Mutations in an antibody Fv modelled against a Moraxella cuniculi phage tail assembly chaperone

A helix-borne phenylalanine, contacted by both antibody chains, is the most distinctive residue of the site examined here on the phage tail assembly chaperone protein (E, or 41 or 14) of Moraxella cuniculi DSM 21768. All structures and effects on binding are computed predictions, not measurements.

Target sequence: MSKFTRDTLLKAIAKPAKPKQVTVGDQSFYIRKISVKEQSELAKLNDGKDADVFQGVANLALVGLSDEDGNQLLTTDDLDAVLQMPVEMLFGLADQINHFNGFNKTVETAEKN

Starting Fv: VH: EVQLLESGGDLIQPGGSLRLSCAASGVTFSLFSMSWVRQAPGKGLEWVSIIRKSGSTYYADSVKGRFTISRDNSKNTLYLQMHSLRAEDTAVYYCARNDYFGSMDVWGKGTTVTVSS VL: DIVMTQSPSFLSASVGDRVTITCRASQGILKLLAWYQQKPGKAPKLLIQAASSLQSGVPSRFSGSGSGTEFTLTISSLQPEDFATYYCQQSYKYPFTFGQGTKVEIK

The two are predicted to dock like this:
């Protein structure tokens, strides 16, 4: 088994994960894996709002939309644009991102072993 | 794999106090909002309280002022401190993890609180 | 508080039947609705989040639809393991609230 040097390991882990192409309604999007650091930052973003779970849905789309190479497509400056999306599209995107990242996995699904 | 385990349920007299605990394992506890949900014998589900990742807390009206939710992220533990217990607080108490949609995607086995003379 | 009303409260059905359970919210909740299955003596199990998103490991015979105030859970071909109580739950506003439940029994 070959071993990584420090540099080849850091280069390998810095490479964006392969994005997934999804369709929501009649629109096509790329979605990405959210890193451990980004997941922590997303949690902080969502903490800034009382009682509005809808904001959390928008923030998931903001972080999880990708270009075709797996790079994050949007930033926090784009939040207003994301909030103007049709409800079905926003929830559809957030759902796809949630599934792609495995955030919907539960202990009871262990039967799939 | 995320697992939740409640403890601290007991038989107690009206007016008494009780502290429930919920131990979490698997995923990073501090990244998730956590809820308590209860179910009285033969009845449906009633959401009791949530503590958000920020520490913000919200309660059902039926428990507001009597129950306090808290968390200790260093111990991966959720708490429900209950005071001034009433017969109608008798229930199985579940802890649950909230996902980004506010659904409860991981549940504990529950711990039973009985308030009776 | 947002009141969640399920219908029917009880449902008697045979294996293979198509089953539909409805949930009505007292105000608009967008798609912030979850469906749970609970068997006697067990904790609830999340089936569907965001009105229509099936949880991993949940059979494809389960589906959800709706937005705003009207939502449905459908079981396309009822199986023996599907006899349980089903709850809807909104997460649009605190306090989060559940419907009163729908018990699905064997005919």
């Amino acid at each position: 088994m070959s071993k990584f040097t420090r540099d080849t390991l850091l280069k390998a882990i810095a490479k964006p994960a392969k994005p997934k192409q999804v369709t929501v309604g009649d629109q096509s999007f790329y979605i990405r894996k959210i890193s451990v650091k980004e997941q922590s930052e997303l949690a902080k973003l969502n903490d800034g709002k009382d009682a509005d779970v809808f904001q959390g849905v928008a923030n998931l789309a903001l972080v999880g939309l990708s270009d075709e190479d797996g790079n994050q497509l949007l930033t926090t400056d784009d939040l207003d644009a994301v909030l103007q999306m049709p409800v079905e599209m926003l929830f559809g995107l957030a759902d796809q991102i949630n599934h792609f990242n495995g955030f919907n996995k539960t202990v009871e699904t262990a039967e799939k072993n | 794999e995320v697992q939740l385990l409640e403890s601290g349920g007991d038989l107690i007299q009206p007016g008494g106090s009780l502290r429930l605990s919920c131990a979490a394992s698997g995923v990073t506890f501090s990244l998730f909002s956590m809820s308590w949900v209860r179910q009285a014998p033969g009845k449906g589900l009633e959401w009791v309280s949530i503590i958000r990742k920020s520490g913000s807390t919200y309660y059902a009206d039926s428990v507001k002022g009597r129950f306090t939710i808290s968390r200790d992220n260093s111990k991966n533990t959720l708490y429900l401190q209950m005071h001034s217990l009433r017969a109608e607080d008798t229930a199985v108490y579940y802890c649950a993890r909230n996902d980004y949609f506010g659904s409860m995607d991981v549940w504990g086995k529950g711990t039973t609180v009985t308030v009776s003379s | 508080d947002i009141v969640m009303t399920q219908s029917p409260s009880f449902l008697s059905a045979s294996v293979g039947d198509r089953v539909t359970i409805t949930c009505r919210a007292s105000q608009g909740i967008l798609k912030l609705l979850a469906w749970y299955q609970q068997k006697p003596g067990k904790a609830p199990k999340l089936l569907i989040q965001a009105a229509s998103s099936l949880q991993s490991g949940v059979p494809s015979r389960f589906s959800g639809s709706g937005s705003g105030t009207e939502f449905t859970l459908t079981i396309s071909s009822l199986q023996p393991e599907d006899f349980a109580t089903y709850y809807c739950q909104q997460s649009y506003k605190y306090p989060f609230t559940f419907g009163q439940g729908t018990k699905v029994e064997i005919k």

Numbering is sequential along each chain. Antibody residues are marked heavy-chain or light-chain, and each round mutates the best design so far, the incumbent. At the start, the phenylalanine, target Phe91, lies against heavy-chain Phe101 and light-chain Leu30, Lys31 and Leu32.

Round 1. Heavy-chain Phe32→Tyr adds a hydroxyl to a CDR-H1 ring that has no persistent target contact. The mutation seems to enhance predicted affinity and is carried forward. The tyrosine grazes target Phe103, so its extra reach and polar tip may help, although so faint a contact explains little.

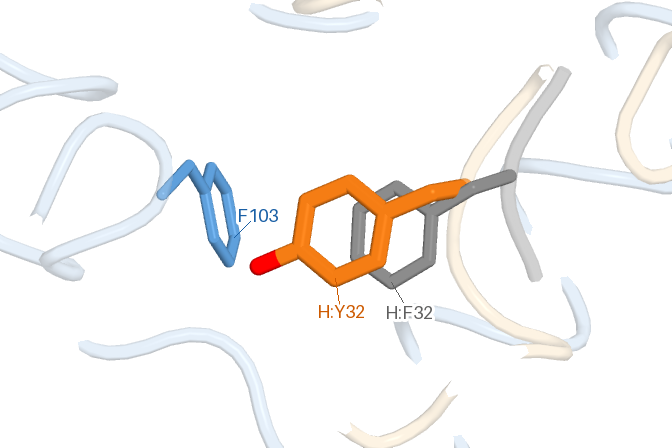
Heavy-chain Phe32→Tyr beside target Phe103, with the old side chain gray, the new one orange and the target blue. Each close-up shows one of several predicted models, with close polar atoms joined by dashes; the text goes by what most predictions agree on, which may be fewer bonds.

Round 2. Light-chain Ser91→Ile replaces a small CDR-L3 residue that only brushes target Val53. It leaves the modelled hold on the target far looser than the incumbent's. The variant cannot be placed reliably, but a branched side chain may be too bulky here.

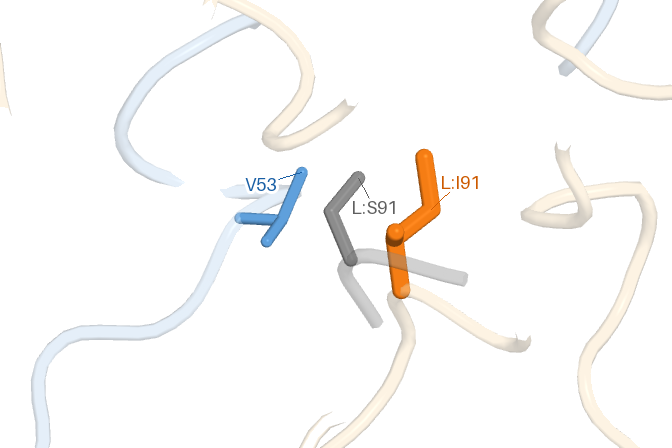
Light-chain Ser91→Ile beside target Val53.

Round 3. Light-chain Ser53→Arg alters a CDR-L2 residue that hydrogen-bonds to target Asp95. With this mutation, the Fv is predicted to bind much more loosely than the incumbent. No dependable complex emerges. Although arginine complements the aspartate's charge, it is probably too long for a gap that a short hydroxyl side chain already bridges.

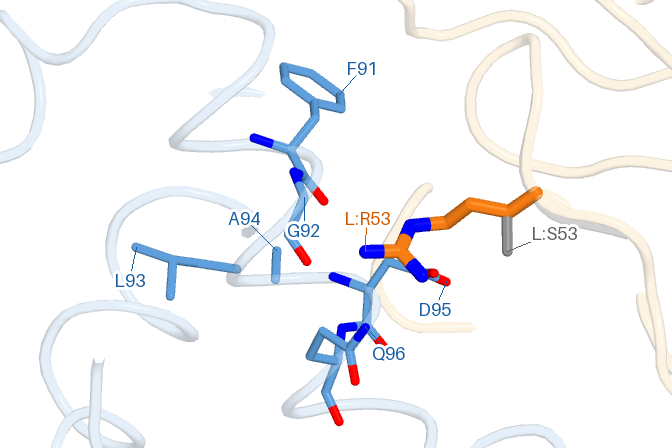
Light-chain Ser53→Arg, laid onto the earlier design's pose, with target Phe91 through Gln96.

Round 4. Light-chain Phe96→Leu removes a CDR-L3 ring that rests against target Val53. The mutation seems to diminish predicted affinity sharply, and the incumbent stands. The new contacts are uncertain. Since leucine is also hydrophobic, the ring's size or flat shape probably matters.

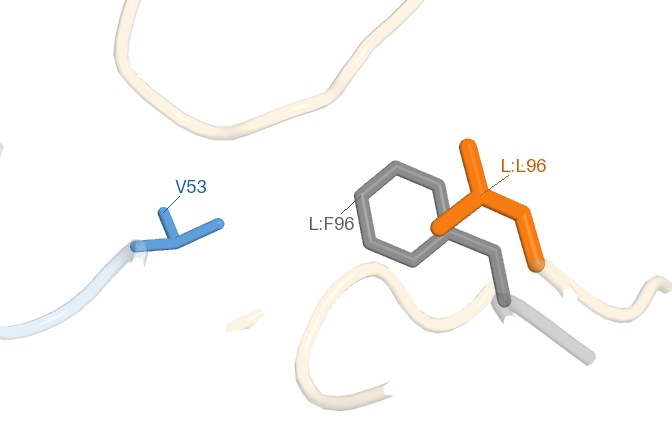
Light-chain Phe96→Leu beside target Val53.

Round 5. Heavy-chain Tyr100→Ser shortens a CDR-H3 residue nestled against target Leu42, Leu60 and Phe103. The computed hold becomes far looser than the incumbent's, with no well-defined binding geometry. Serine keeps a hydroxyl but presumably cannot cover this hydrophobic patch.

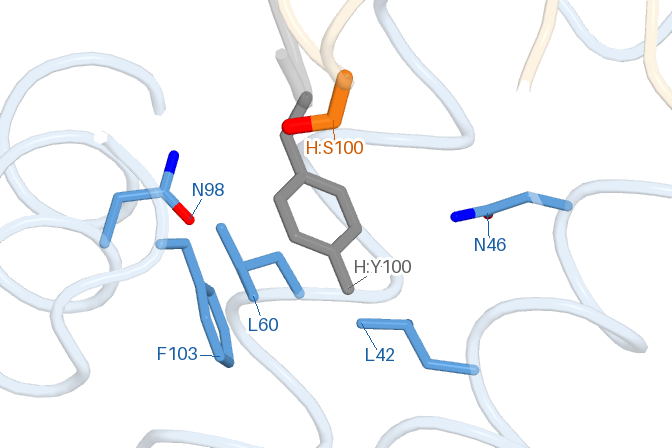
Heavy-chain Tyr100→Ser among target Leu42, Asn46, Leu60, Asn98 and Phe103.

Round 6. Light-chain Lys31→Arg changes a CDR-L1 residue that lies along target Val87, Glu88 and Phe91 and forms a salt bridge with the glutamate. This variant is expected to bind more loosely than the incumbent, and its placement is unresolved. The charge is conserved, which suggests that lysine's slender shape fits better than a broad guanidinium group.

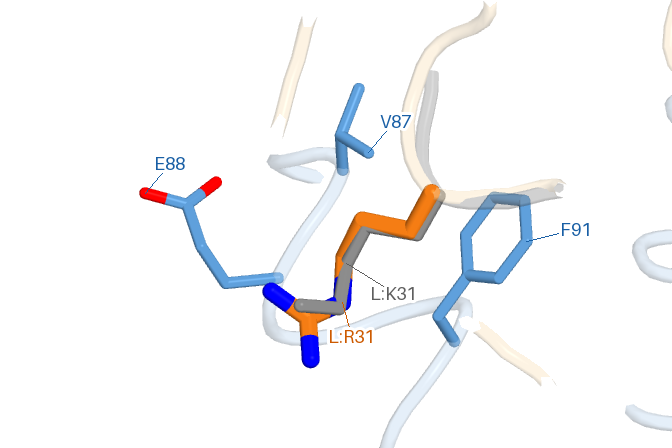
Light-chain Lys31→Arg with target Val87, Glu88 and Phe91.

Round 7. Heavy-chain Leu31→Thr substitutes a CDR-H1 residue that leans on target Gln39. Modelled affinity appears to fall steeply, so the incumbent is retained. The model offers no trustworthy arrangement. The shorter, β-branched threonine might lose packing or disturb the loop, but the original contact hardly accounts for so large an effect.

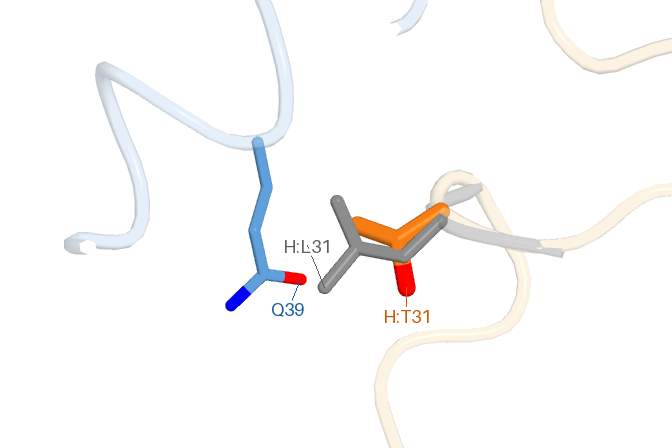
Heavy-chain Leu31→Thr, laid onto the earlier design's pose, near target Gln39.

Round 8. Heavy-chain Ser54→Ala removes the hydroxyl from a CDR-H2 residue that both touches and hydrogen-bonds to target Asp47. It leaves the predicted hold tighter, and the variant becomes the incumbent. Alanine still sits against target Asp47, while the backbones of heavy-chain Gly55 and Ser56 gain hydrogen bonds to it. The loop may settle more favorably around the carboxylate without the serine hydroxyl.

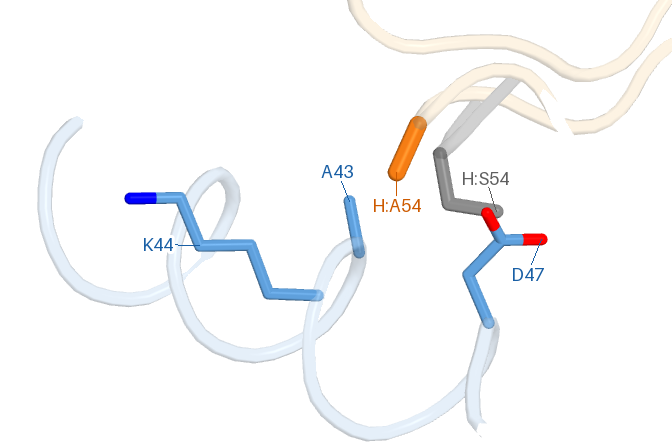
Heavy-chain Ser54→Ala with target Ala43, Lys44 and Asp47.

Round 9. Light-chain Ser91→Val places a side chain smaller than isoleucine at the CDR-L3 position that skims target Val53. With valine, the Fv is predicted to bind far more loosely than the incumbent. No reliable structure results. Both replacements are β-branched and nonpolar, so crowding and loss of the hydroxyl each remain plausible causes.

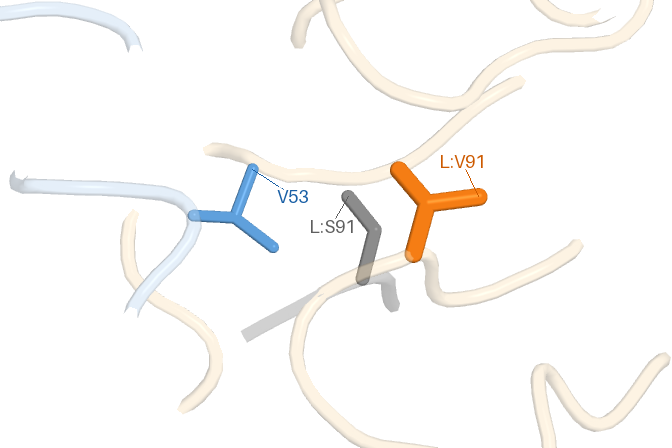
Light-chain Ser91→Val beside target Val53.

Round 10. Heavy-chain Phe101→Met exchanges the CDR-H3 ring that contacts target Val57, Phe91, Ala94, Asp95 and Asn98. The mutation seems to diminish computed affinity greatly and is not kept. Its contacts cannot be assigned with confidence. A flexible thioether probably fills this space between helices less well than a rigid aromatic ring.

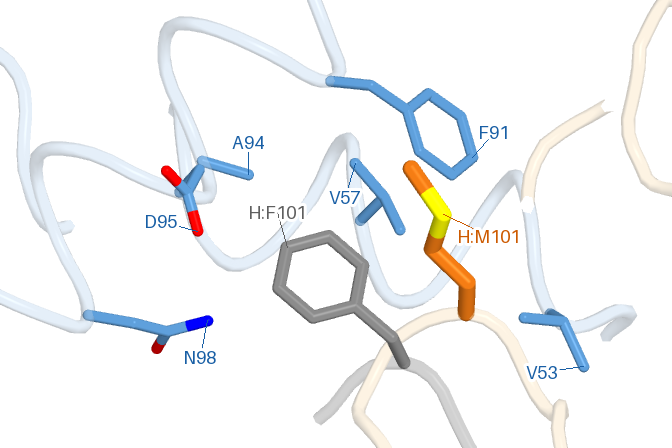
Heavy-chain Phe101→Met among target Val53, Val57, Phe91, Ala94, Asp95 and Asn98.

Round 11. Light-chain Phe96→Asn puts a polar amide in place of the CDR-L3 ring adjoining target Val53. It leaves the modelled hold much looser than the incumbent's, and the docking is indeterminate. Together with the leucine result, this suggests that a smaller side chain, polar or not, substitutes poorly for the ring.

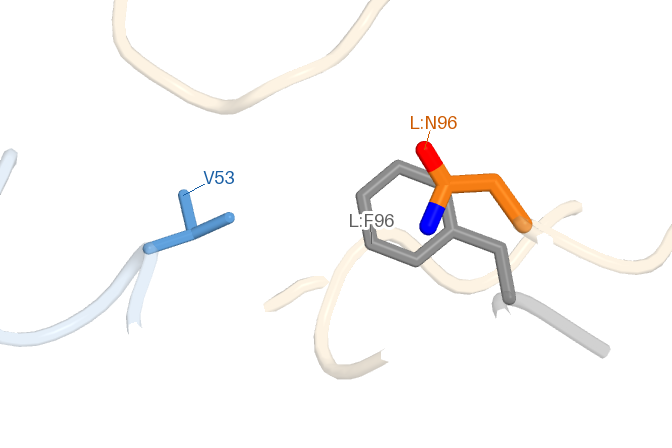
Light-chain Phe96→Asn beside target Val53.

Round 12. Heavy-chain Tyr100→Pro replaces the CDR-H3 ring covering target Leu42, Leu60 and Phe103. This Fv is expected to bind far more loosely than the incumbent and takes up no convincing orientation. Proline may distort the loop, but loss of aromatic packing is the simpler inference because it also fits the serine result.

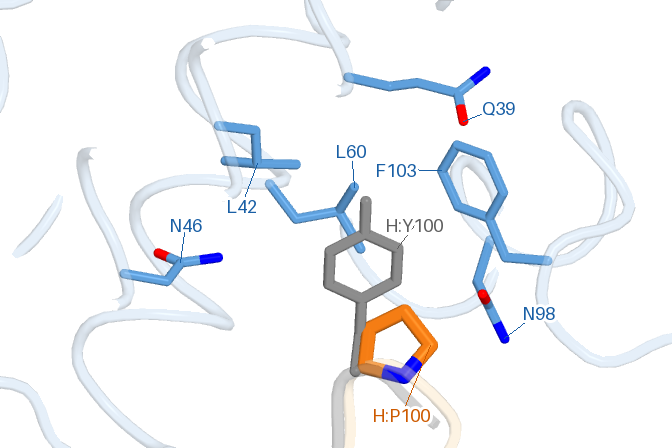
Heavy-chain Tyr100→Pro among target Gln39, Leu42, Asn46, Leu60, Asn98 and Phe103.

Round 13. Heavy-chain Tyr58→Lys changes a CDR-H2 residue in glancing contact with target Ala51. The mutation seems to enhance predicted affinity greatly and joins the incumbent. The lysine hydrogen-bonds to the backbone of target Lys49. Heavy-chain Arg52 trades its bond to the backbone of target Asn46 for one to that of Asp47, against which it now also packs, and heavy-chain Val2 meets target Thr106. Meanwhile, heavy-chain Leu31 loses its packing with target Gln39, and heavy-chain Tyr100 with target Leu42. A flexible amine probably suits the target loop's exposed carbonyls, although the wider rearrangement may also contribute.

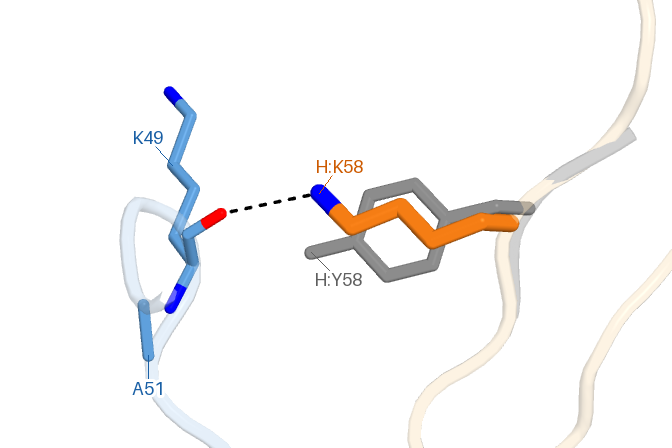
Heavy-chain Tyr58→Lys with target Lys49 and Ala51.

Round 14. Heavy-chain Arg52→Asn shortens a CDR-H2 residue that hydrogen-bonds to the backbones of target Asp47, Gly48 and Ala51, and also lies against Asp47 in a salt bridge. It leaves the computed hold far looser than the incumbent's. Asparagine makes no lasting target contact. Heavy-chain Val2 releases target Thr106 and heavy-chain Ser56 loses its backbone bond to target Asp47, although heavy-chain Tyr100 regains target Leu42. Arginine's reach and charge probably anchor this loop and steady other parts of the interface.

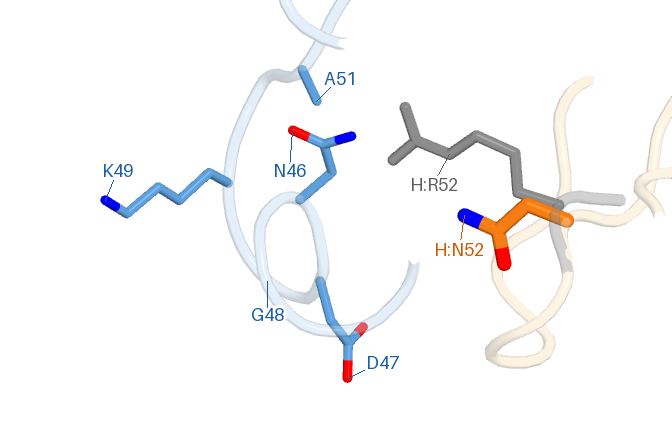
Heavy-chain Arg52→Asn with target Asn46, Asp47, Gly48, Lys49 and Ala51.

Round 15. Heavy-chain Gly26→Tyr adds a ring at a CDR-H1 position that just reaches target Glu108. The variant is predicted to bind about as well as the incumbent, which is retained. The tyrosine finds no consistent partner on the target and may face solvent. A new contact between heavy-chain Asp105 and target Thr106 brings no evident net benefit.

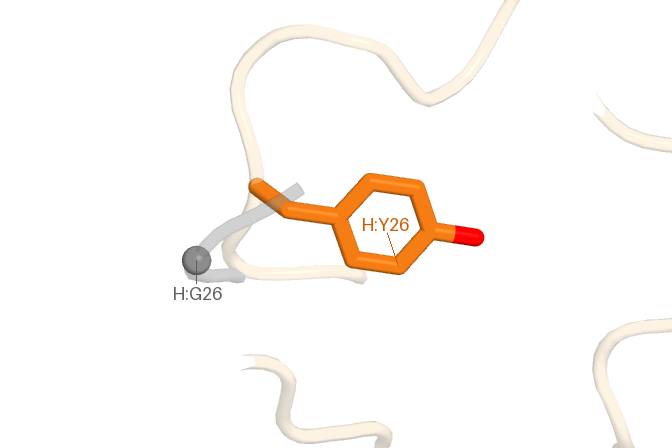
Heavy-chain Gly26→Tyr, with no target residue close enough to be drawn.

The best design overall is the round 13 variant, which carries heavy-chain Phe32→Tyr, Ser54→Ala and Tyr58→Lys with an unchanged light chain. Its predicted binding is far stronger than that of the starting Fv, and its interface is modelled with confidence.

Final Fv: VH: EVQLLESGGDLIQPGGSLRLSCAASGVTFSLYSMSWVRQAPGKGLEWVSIIRKAGSTKYADSVKGRFTISRDNSKNTLYLQMHSLRAEDTAVYYCARNDYFGSMDVWGKGTTVTVSS VL: DIVMTQSPSFLSASVGDRVTITCRASQGILKLLAWYQQKPGKAPKLLIQAASSLQSGVPSRFSGSGSGTEFTLTISSLQPEDFATYYCQQSYKYPFTFGQGTKVEIK

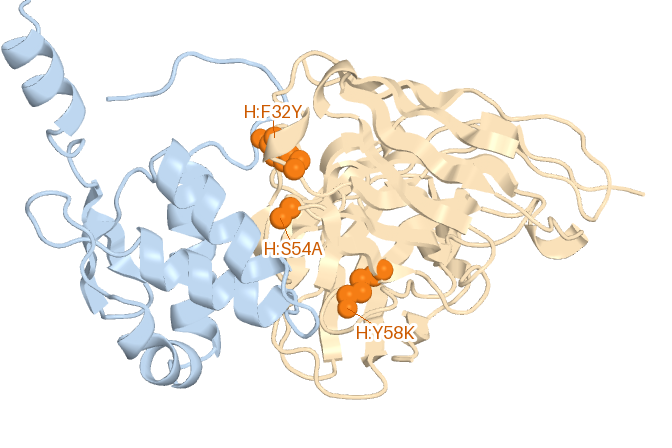
The whole final complex, with the target pale blue, the Fv pale orange and the side chains that differ from the start as orange spheres.

Against this target, the predictions favor aromatic rings on the hydrophobic surface: heavy-chain Tyr100 on target Leu60 and Phe103, heavy-chain Phe101 among target Val57, Phe91 and Ala94, and light-chain Phe96 on target Val53. Light-chain Leu30 and Leu32 extend this packing over target Phe54 and Phe91, although neither is tested by mutation.

Around target Asp47 and the loop that follows it, they favor long, positively charged side chains that can reach the backbone, namely heavy-chain Arg52 and Lys58, with alanine preferred to serine at heavy-chain position 54. Elsewhere, the preferred polar partners are light-chain Lys31 for target Glu88, light-chain Ser53 for target Asp95, and heavy-chain Tyr32, which in the final model hydrogen-bonds to the backbone of target Phe103.

The predictions disfavor non-aromatic replacements for the packing rings, asparagine in place of heavy-chain Arg52, threonine in place of heavy-chain Leu31, and branched hydrophobic residues in place of light-chain Ser91. They also disfavor arginine at light-chain positions 31 and 53, where a complementary charge appears insufficient without a matching size and shape.